# Nanobody designs against the YdjC-like protein from Holdemania

Target sequence: MTRMKRCLVKADDYGFTEAISLGILKAYREGIVRSTGVMVNMPAAPAALGWLREAEGLCLGLHINIVVGKPAADPALIPNLIDEQGVFHSSKKYRAELAAGRDPIPDLDQAVAEVEAQIRRFIALTGRRPEYLEGHAVRSPHLLEAMALLAKRYDLPHLSYLENCDHRLTERPQRAASIYPFYDQGVEPAAYFTEDLGGIAELPLSLVTLHPGYLDREIYRMSSFTDVRIKDLEAATAPEVKAWFAKKDIALISFRDITQY

Starting nanobody, numbered sequentially along the chain: EVQLLESGGGEVQPGGSLRLSCAASGVLISNNDMHWYRQAPGKQREWVSTIINHGNTDYAESVKGRFTISRDNAKNTLYLQMSSLRAEDTAVYYCARSFPDIMDPDVWGQGTLVTVKP

In silico complex, binder last:
């Protein structure tokens, strides 16, 4: 048996909008994506999850979102996470708290309530538990602790920072160098892979995080991560990228392949 | 390698104006969220302003209406126009970059000192 190197390609932000979700689905069906993190609190998530009936091979994690849209928990349980309109606080507030050296999520109990509500919503929408937990956009000690507590309670991997999440992982993947600095240098999306700018071929088990997506007008209102998503979609679906993985004898896997049950 | 180099600091009288610049290299400011922060001696760092990659801006309440963040994408340079300066604006001002949607900056300039005379 030949020992192949292995690469986990995950696409963040499934369910963020319908167009983003369709792009991720294309990156799975025609490309290299094998895992995706789902944003279950977004209005597009129920419809987007319905499209996954024919995508059983796509590993589905929960991408915990406390920075955009409405909470999953009862607002009465999480008054410090939401503004007067009942939606999560704006990035302005989070930036101010982080700059001051404060945890942008001031209450662990409220973080626990919201994270658990998002887990329960994932189960309600899909009929199954998430295959892993991870965070979206904000670093918060309370949020990280809440995710760790609930990962233990629900017996599932927690992928934030990888240092604290391997109780269910049989192996610890190593992060490839990020694609995004190379876009700033004008590198074509597929070239990141075909020239191995991430150092993927040097790693026995690599992790690549992408944010592929088609774009709709809604994402421009909710995220500053916009045109880069179509570069990630191009890279994830390029025929020469799939050929590169085959030529280098690198297997494309998901977190299912490194999770003990 | 990403580098951010601030300039334009100095001494100014109350009510005066200054324009800070941040020259970026190794990154396109048009692809990133760009920020100004400040830190007065003995105080915690304070977020001042952000311009996100598609151009929307936001400001801390303490500076709203007095400071304007802008950029020149052709020169790859971020600006902070400060007016109606007050003694409490005295600080080292830092330029910073975050990836889109990431709240925590990962690249910082060395800072430029602004002193508003009493």
């Amino acid at each position: 048996m030949t020992r192949m190197k292995r690469c986990l390609v995950k696409a963040d932000d499934y369910g963020f909008t319908e167009a983003i979700s369709l792009g991720i689905l294309k990156a799975y069906r025609e490309g290299i994506v094998r895992s995706t993190g789902v944003m279950v609190n977004m209005p597009a998530a129920p419809a987007a999850l319905g499209w996954l009936r024919e995508a059983e091979g796509l590993c589905l994690g929960l991408h915990i979102n406390i920075v955009v849209g409405k909470p999953a928990a009862d607002p009465a349980l999480i008054p410090n996470l939401i503004d007067e309109q009942g939606v999560f606080h704006s990035s302005k507030k989070y930036r101010a708290e982080l700059a001051a050296g404060r945890d942008p999520i001031p209450d662990l109990d409220q973080a626990v309530a919201e994270v658990e509500a998002q887990i329960r919503r994932f189960i309600a929408l899909t009929g199954r538990r998430p295959e892993y937990l991870e965070g979206h956009a904000v670093r918060s000690p309370h949020l990280l602790e809440a995710m760790a507590l609930l990962a233990k309670r629900y017996d599932l991997p927690h992928l934030s920072y990888l240092e604290n999440c391997d109780h269910r992982l049989t192996e610890r993947p190593q992060r490839a160098a990020s694609i995004y600095p190379f876009y700033d240098q004008g590198v074509e999306p597929a070239a990141y892979f075909t020239e191995d700018l991430g150092g993927i071929a040097e790693l026995p088990l690599s992790l690549v995080t992408l944010h592929p997506g088609y774009l709709d007008r809604e994402i421009y209102r909710m995220s500053s991560f916009t045109d880069v998503r179509i570069k990630d979609l191009e890279a994830a679906t390029a025929p020469e990228v799939k050929a590169w993985f085959a030529k280098k004898d690198i297997a494309l896997i998901s977190f299912r392949d490194i999770t003990q049950y | 390698e990403v580098q951010l180099l601030e300039s334009g600091g100095g001494e100014v009288q109350p009510g005066g104006s200054l324009r800070l610049s941040c020259a970026a290299s190794g990154v396109l400011i048009s692809n990133n969220d760009m920020h100004w922060y400040r830190q007065a001696p003995g105080k915690q760092r304070e977020w001042v302003s952000t311009i996100i990659n598609h151009g929307n801006t936001d400001y801390a309440e303490s500076v709203k209406g007095r400071f304007t963040i802008s950029r020149d994408n052709a020169k790859n340079t971020l600006y902070l126009q400060m007016s109606s300066l007050r003694a409490e604006d005295t600080a080292v001002y830092y330029c910073a970059r975050s990836f889109p949607d990431i709240m925590d900056p990962d690249v910082w300039g060395q800072g430029t000192l602004v002193t508003v005379k009493p």

All structures and effects on binding described here are computational predictions rather than measurements.

## CDR3 and CDR2 contacts

The first design changes the binder's phenylalanine 99 to asparagine and ranks far lower than the start. In CDR3, Phe99 rests against the target's Tyr180 and Pro181, whereas the variant cannot be placed on the target with confidence. A small polar amide is probably a poor substitute for an aromatic face against these two rings.

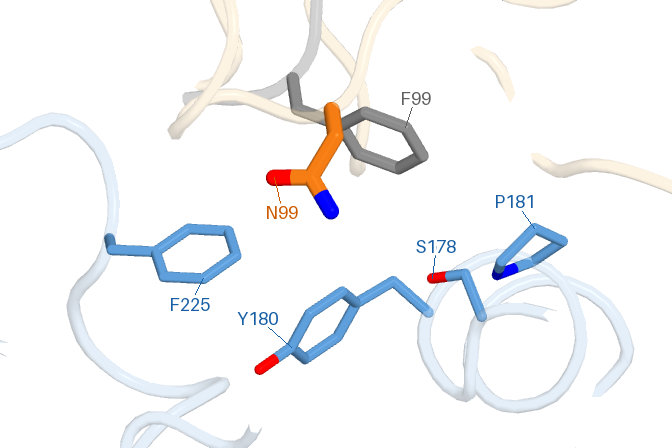
Phenylalanine 99 to asparagine near target Tyr180 and Pro181, with the old side chain in gray, the new one in orange and target residues in blue. Dashes in these pictures mark polar contacts in a single prediction; a bond that most other predictions lack is treated as absent in the text.

Changing asparagine 53 to leucine in CDR2 also ranks far lower. Asn53 hydrogen-bonds to the backbone of target Ser224, and no reliable binding arrangement emerges with leucine. Its bulky, branched hydrocarbon may fit badly beside this target loop, though this design alone cannot separate poor fit from the missing bond.

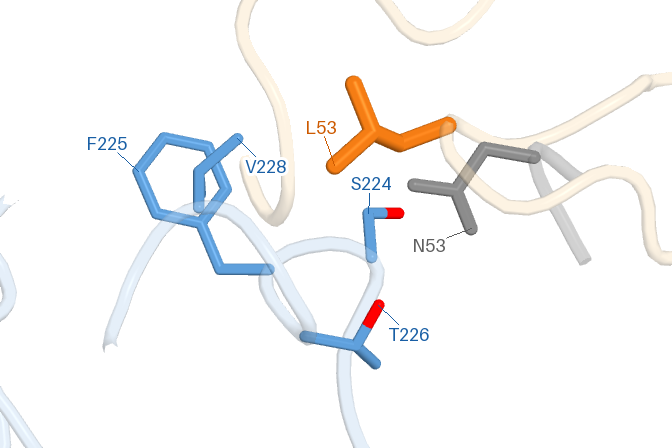
Asparagine 53 to leucine, beside target Ser224, Phe225, Thr226 and Val228.

With aspartate 58 to tyrosine, further along CDR2, the design falls far below the start. Asp58 lies against target Lys92 and forms a salt bridge with it. The variant's position is uncertain, but trading a compact acid for a large neutral ring plausibly removes a useful attraction to this positively charged helix.

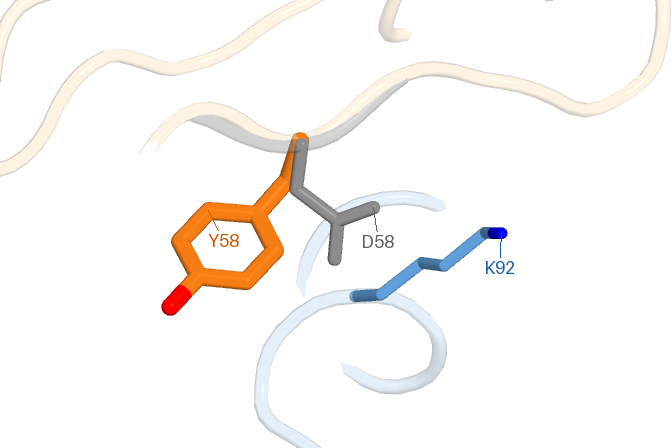
Aspartate 58 to tyrosine near target Lys92, with the variant overlaid on the earlier design's pose.

Back in CDR3, aspartate 101 to valine gives a much lower rank. Asp101 hydrogen-bonds to target Ser223 and Ser224, with backbone atoms also taking part, and pairs its charge with target Arg229. The valine design yields no dependable complex. Its side chain offers neither hydrogen bonds nor charge, so much of this polar network is presumably lost.

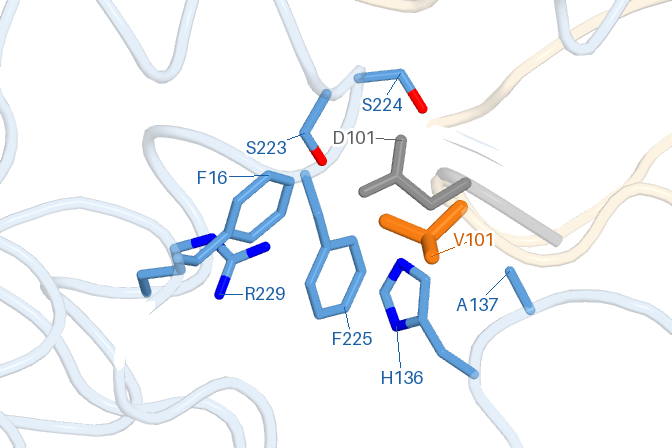
Aspartate 101 to valine, among target residues including Ser223, Ser224 and Arg229.

The edit of aspartate 58 to glutamate ranks higher than the start, and this design becomes the running best. Where the binder's Asp58 pairs with target Lys92, Glu58 forms a salt bridge with target Arg95 and a hydrogen bond to target Ser91. The extra methylene group appears to let the same negative charge reach better-placed partners on the helix.

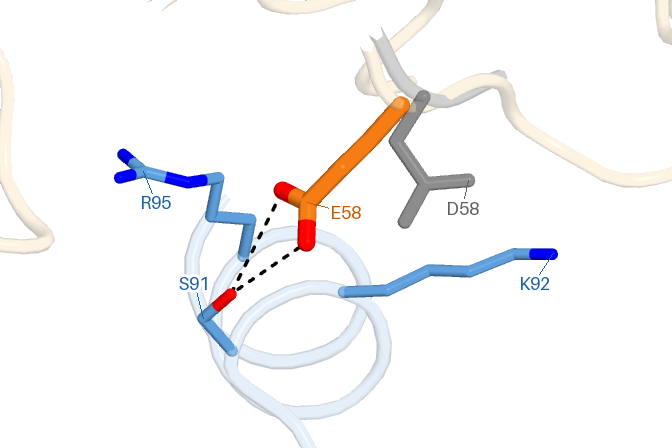
Aspartate 58 to glutamate, with target Ser91, Lys92 and Arg95.

## Around the target's Ser224 loop and Asp184

With Glu58 carried forward, proline 100 to asparagine ranks far lower than the running best. The CDR3 proline nestles against target Ser224 and Phe225, while the asparagine variant has no well-defined placement. Proline supplies a nonpolar ring and restricts the backbone, so the edit may cost both packing and the loop shape that presents neighboring Asp101.

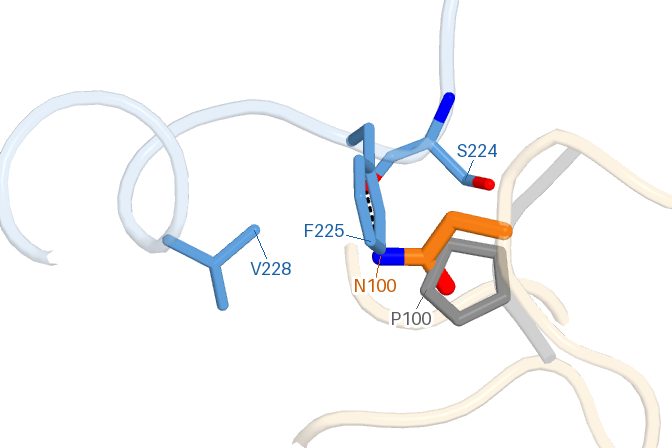
Proline 100 to asparagine, next to target Ser224, Phe225 and Val228.

In CDR1, aspartate 33 to isoleucine lowers the rank sharply. Asp33 makes a hydrogen bond to target Ser224, which an isoleucine side chain cannot do. The new complex is too uncertain to interpret, but a polar partner for that serine seems to matter here.

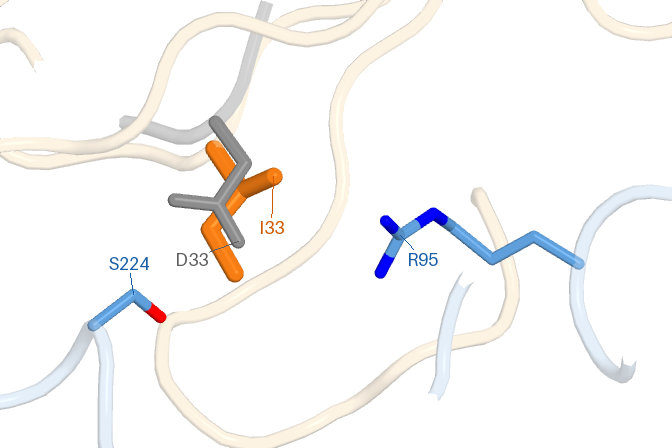
Aspartate 33 to isoleucine, shown with target Arg95 and Ser224.

Another CDR1 edit, asparagine 31 to arginine, ranks far lower as well. Asn31 hydrogen-bonds to target Asp184. Arginine might look like a natural partner for that acid, yet the prediction settles on no trustworthy arrangement. Its side chain may be too long for a spacing that suits a short amide.

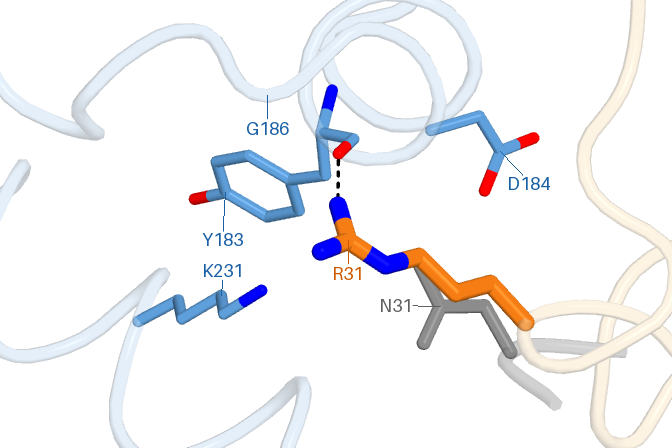
Asparagine 31 to arginine, near target Tyr183, Asp184 and Lys231.

The design carrying asparagine 56 to tyrosine in CDR2 lands far below the running best. Asn56 only grazes target Tyr220, and the variant cannot be reliably positioned. So faint a contact does not explain so large a drop.

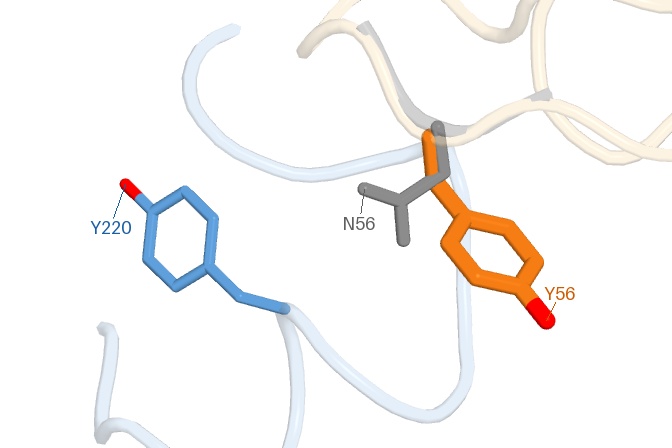
Asparagine 56 to tyrosine, beside target Tyr220.

A much lower rank also follows from serine 98 to glutamine. This CDR3 serine has no consistent contact with the target, and how the glutamine variant would sit is unresolved. The contacts give no explanation, although a longer side chain could disturb the shape of the binder's own loop.

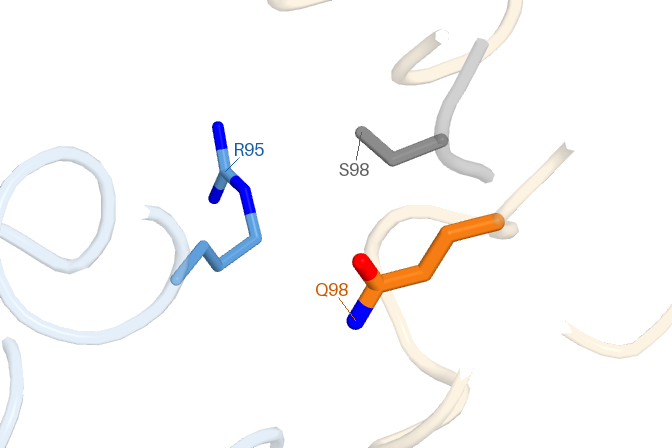
Serine 98 to glutamine, shown with target Arg95.

## CDR3 and CDR2 against the target's loops and the Arg95 helix

Changing isoleucine 102 to methionine in CDR3 ranks higher, and the edit joins Glu58 in the running best. Ile102 makes only glancing contact with target Ala137, whereas Met102 packs against it, probably because the unbranched, flexible chain reaches further. Elsewhere, the backbone of binder Leu28 gains a hydrogen bond to target Asp184, and binder Met103 recovers the contact with target Tyr94 that it has in the starting design. The benefit may therefore include a small adjustment of the wider interface.

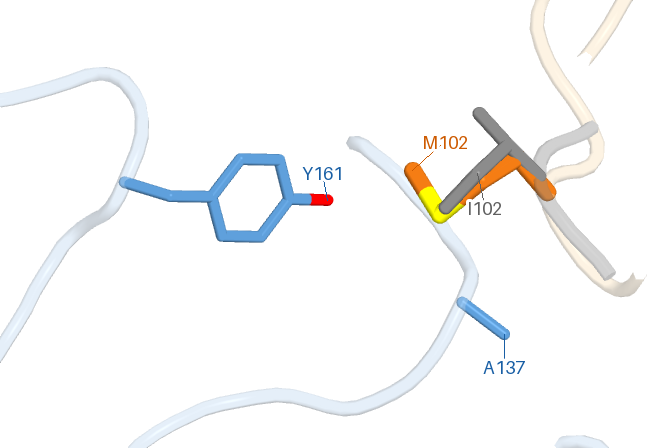
Isoleucine 102 to methionine, with target Ala137 and Tyr161.

On that background, asparagine 53 to alanine ranks higher and is also carried forward. In the preceding design, the binder's Asn53 both leans on target Ser224 and hydrogen-bonds to its backbone, while Ala53 hardly reaches it. The bond is evidently dispensable, and no new contact accounts for the gain. Taken with the leucine result, this suggests that the position favors a small side chain, and that leucine's problem is more likely bulk or shape than a lack of polarity.

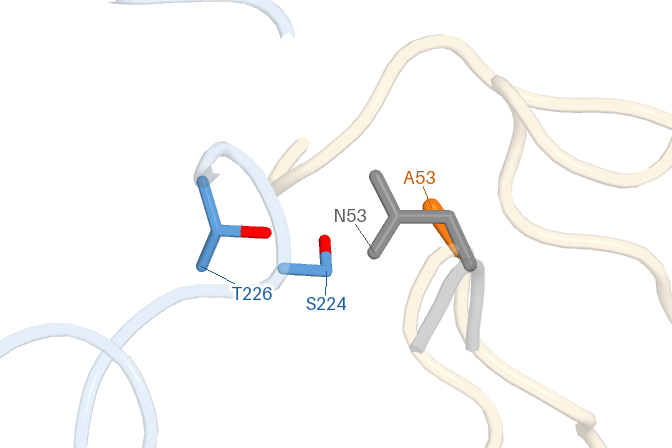
Asparagine 53 to alanine, beside target Ser224 and Thr226.

Glutamate 58 to alanine drops the design far below the new running best. The binder's Glu58 hydrogen-bonds to Ser91, lies along Lys92 and forms a salt bridge with Arg95, all on the target helix. Alanine lacks both the reach and the charge for this role, which probably explains why no convincing complex is predicted.

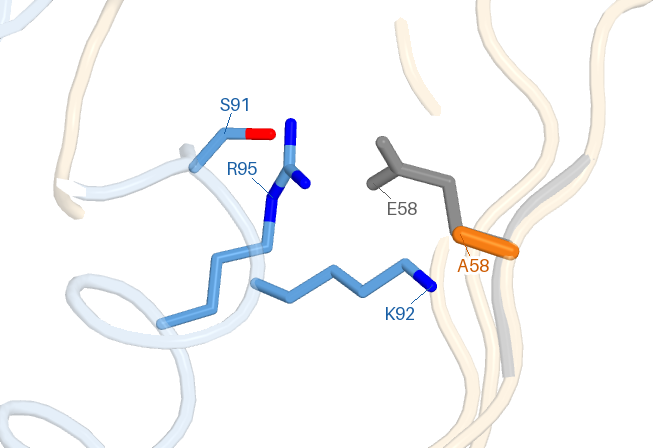
Glutamate 58 to alanine, superimposed on the earlier design's pose, with target Ser91, Lys92 and Arg95.

The CDR3 edit of aspartate 104 to leucine ranks far lower. Asp104 sits against target Leu98 and Arg139, but Leu104 merely brushes Leu98. Although binder Phe99 picks up a contact with target Pro181, binder Met102 loses its packing against target Ala137, and binder Leu28 loses its backbone hydrogen bond to target Asp184. An acid may suit the surroundings of Arg139 even without a modelled salt bridge, and replacing it appears to shift how the nanobody sits.

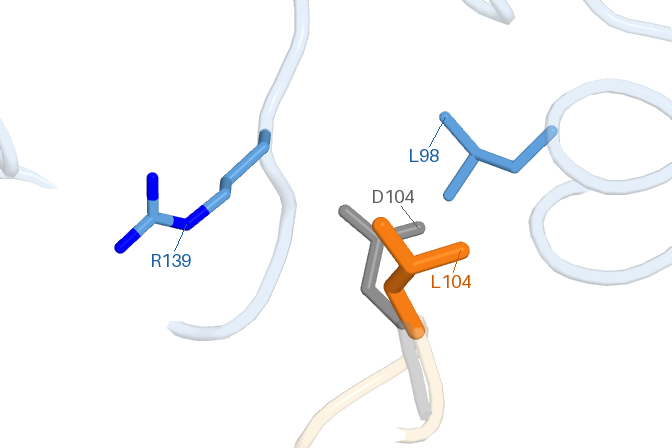
Aspartate 104 to leucine, next to target Leu98 and Arg139.

With proline 100 to serine, the rank is much lower than that of the running best. The binder's proline still packs against target Ser224 and Phe225 in that design, and the serine variant has no secure placement. Since serine and asparagine both fare badly despite their different sizes, the likely common cause is loss of the rigid, nonpolar ring.

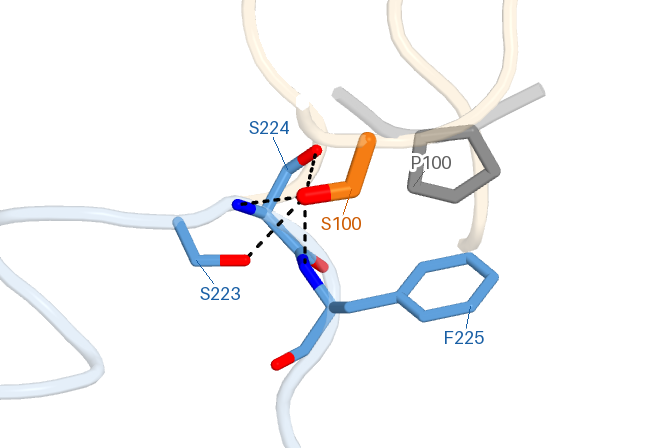
Proline 100 to serine, near target Ser223, Ser224 and Phe225.

Glutamate 58 to methionine in CDR2 likewise ranks far lower. Methionine has roughly glutamate's length and could in principle lie along target Lys92, but it cannot form the salt bridge to target Arg95 and is a poor hydrogen-bond partner for target Ser91. Its actual contacts cannot be read from the uncertain prediction. Alongside tyrosine and alanine, it points to negative charge as the main requirement here, with length helping once the charge is present.

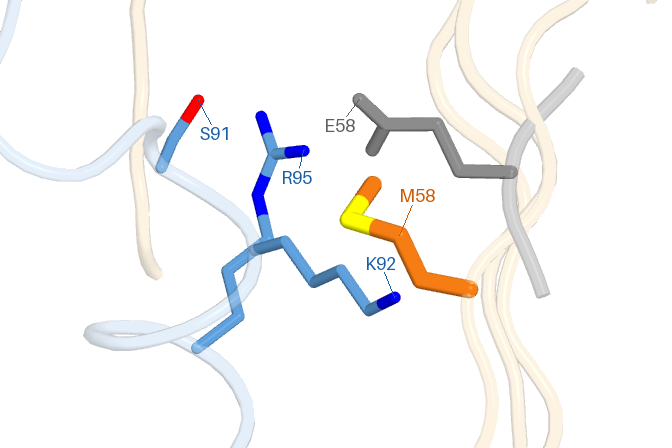
Glutamate 58 to methionine, with target Ser91, Lys92 and Arg95.

## The whole interface

The best design overall combines aspartate 58 to glutamate, isoleucine 102 to methionine and asparagine 53 to alanine. It ranks far higher than the start, and its interface is predicted with confidence.

Final sequence: EVQLLESGGGEVQPGGSLRLSCAASGVLISNNDMHWYRQAPGKQREWVSTIIAHGNTEYAESVKGRFTISRDNAKNTLYLQMSSLRAEDTAVYYCARSFPDMMDPDVWGQGTLVTVKP

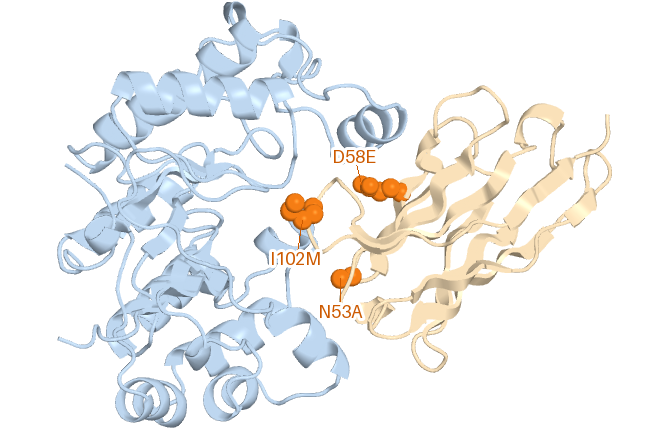
The whole final complex, with the target in pale blue, the binder in pale orange and the side chains that differ from the start as orange spheres.

At the target's Ser224 loop, the predictions favor a binder that combines short acidic side chains with a rigid CDR3 turn. Binder Asp101 engages target Ser223, Ser224 and Arg229, binder Asp33 adds a hydrogen bond to Ser224, and binder Pro100 supplies packing. Beside this loop, binder position 53 does best with a small residue, alanine.

At the target's Lys92 and Arg95, the preference is for an acid at binder position 58, with glutamate ahead of aspartate. Near target Tyr180 and Asp184, it is for an aromatic ring at binder position 99 and a short amide at 31. The target loop from Ala137 to Arg139 is best matched by a flexible methionine at binder position 102 and an aspartate at 104. Binder Met103, His54 and framework Trp47 also contribute to the modelled interface, but no edit tests them.

The predictions disfavor swapping the binder's interface acids for hydrophobic residues, or replacing the rings at 99 and 100 with small polar groups. They also disfavor the larger side chains tried at 31, 53, 56 and 98, even where the original residue has little or no contact with the target.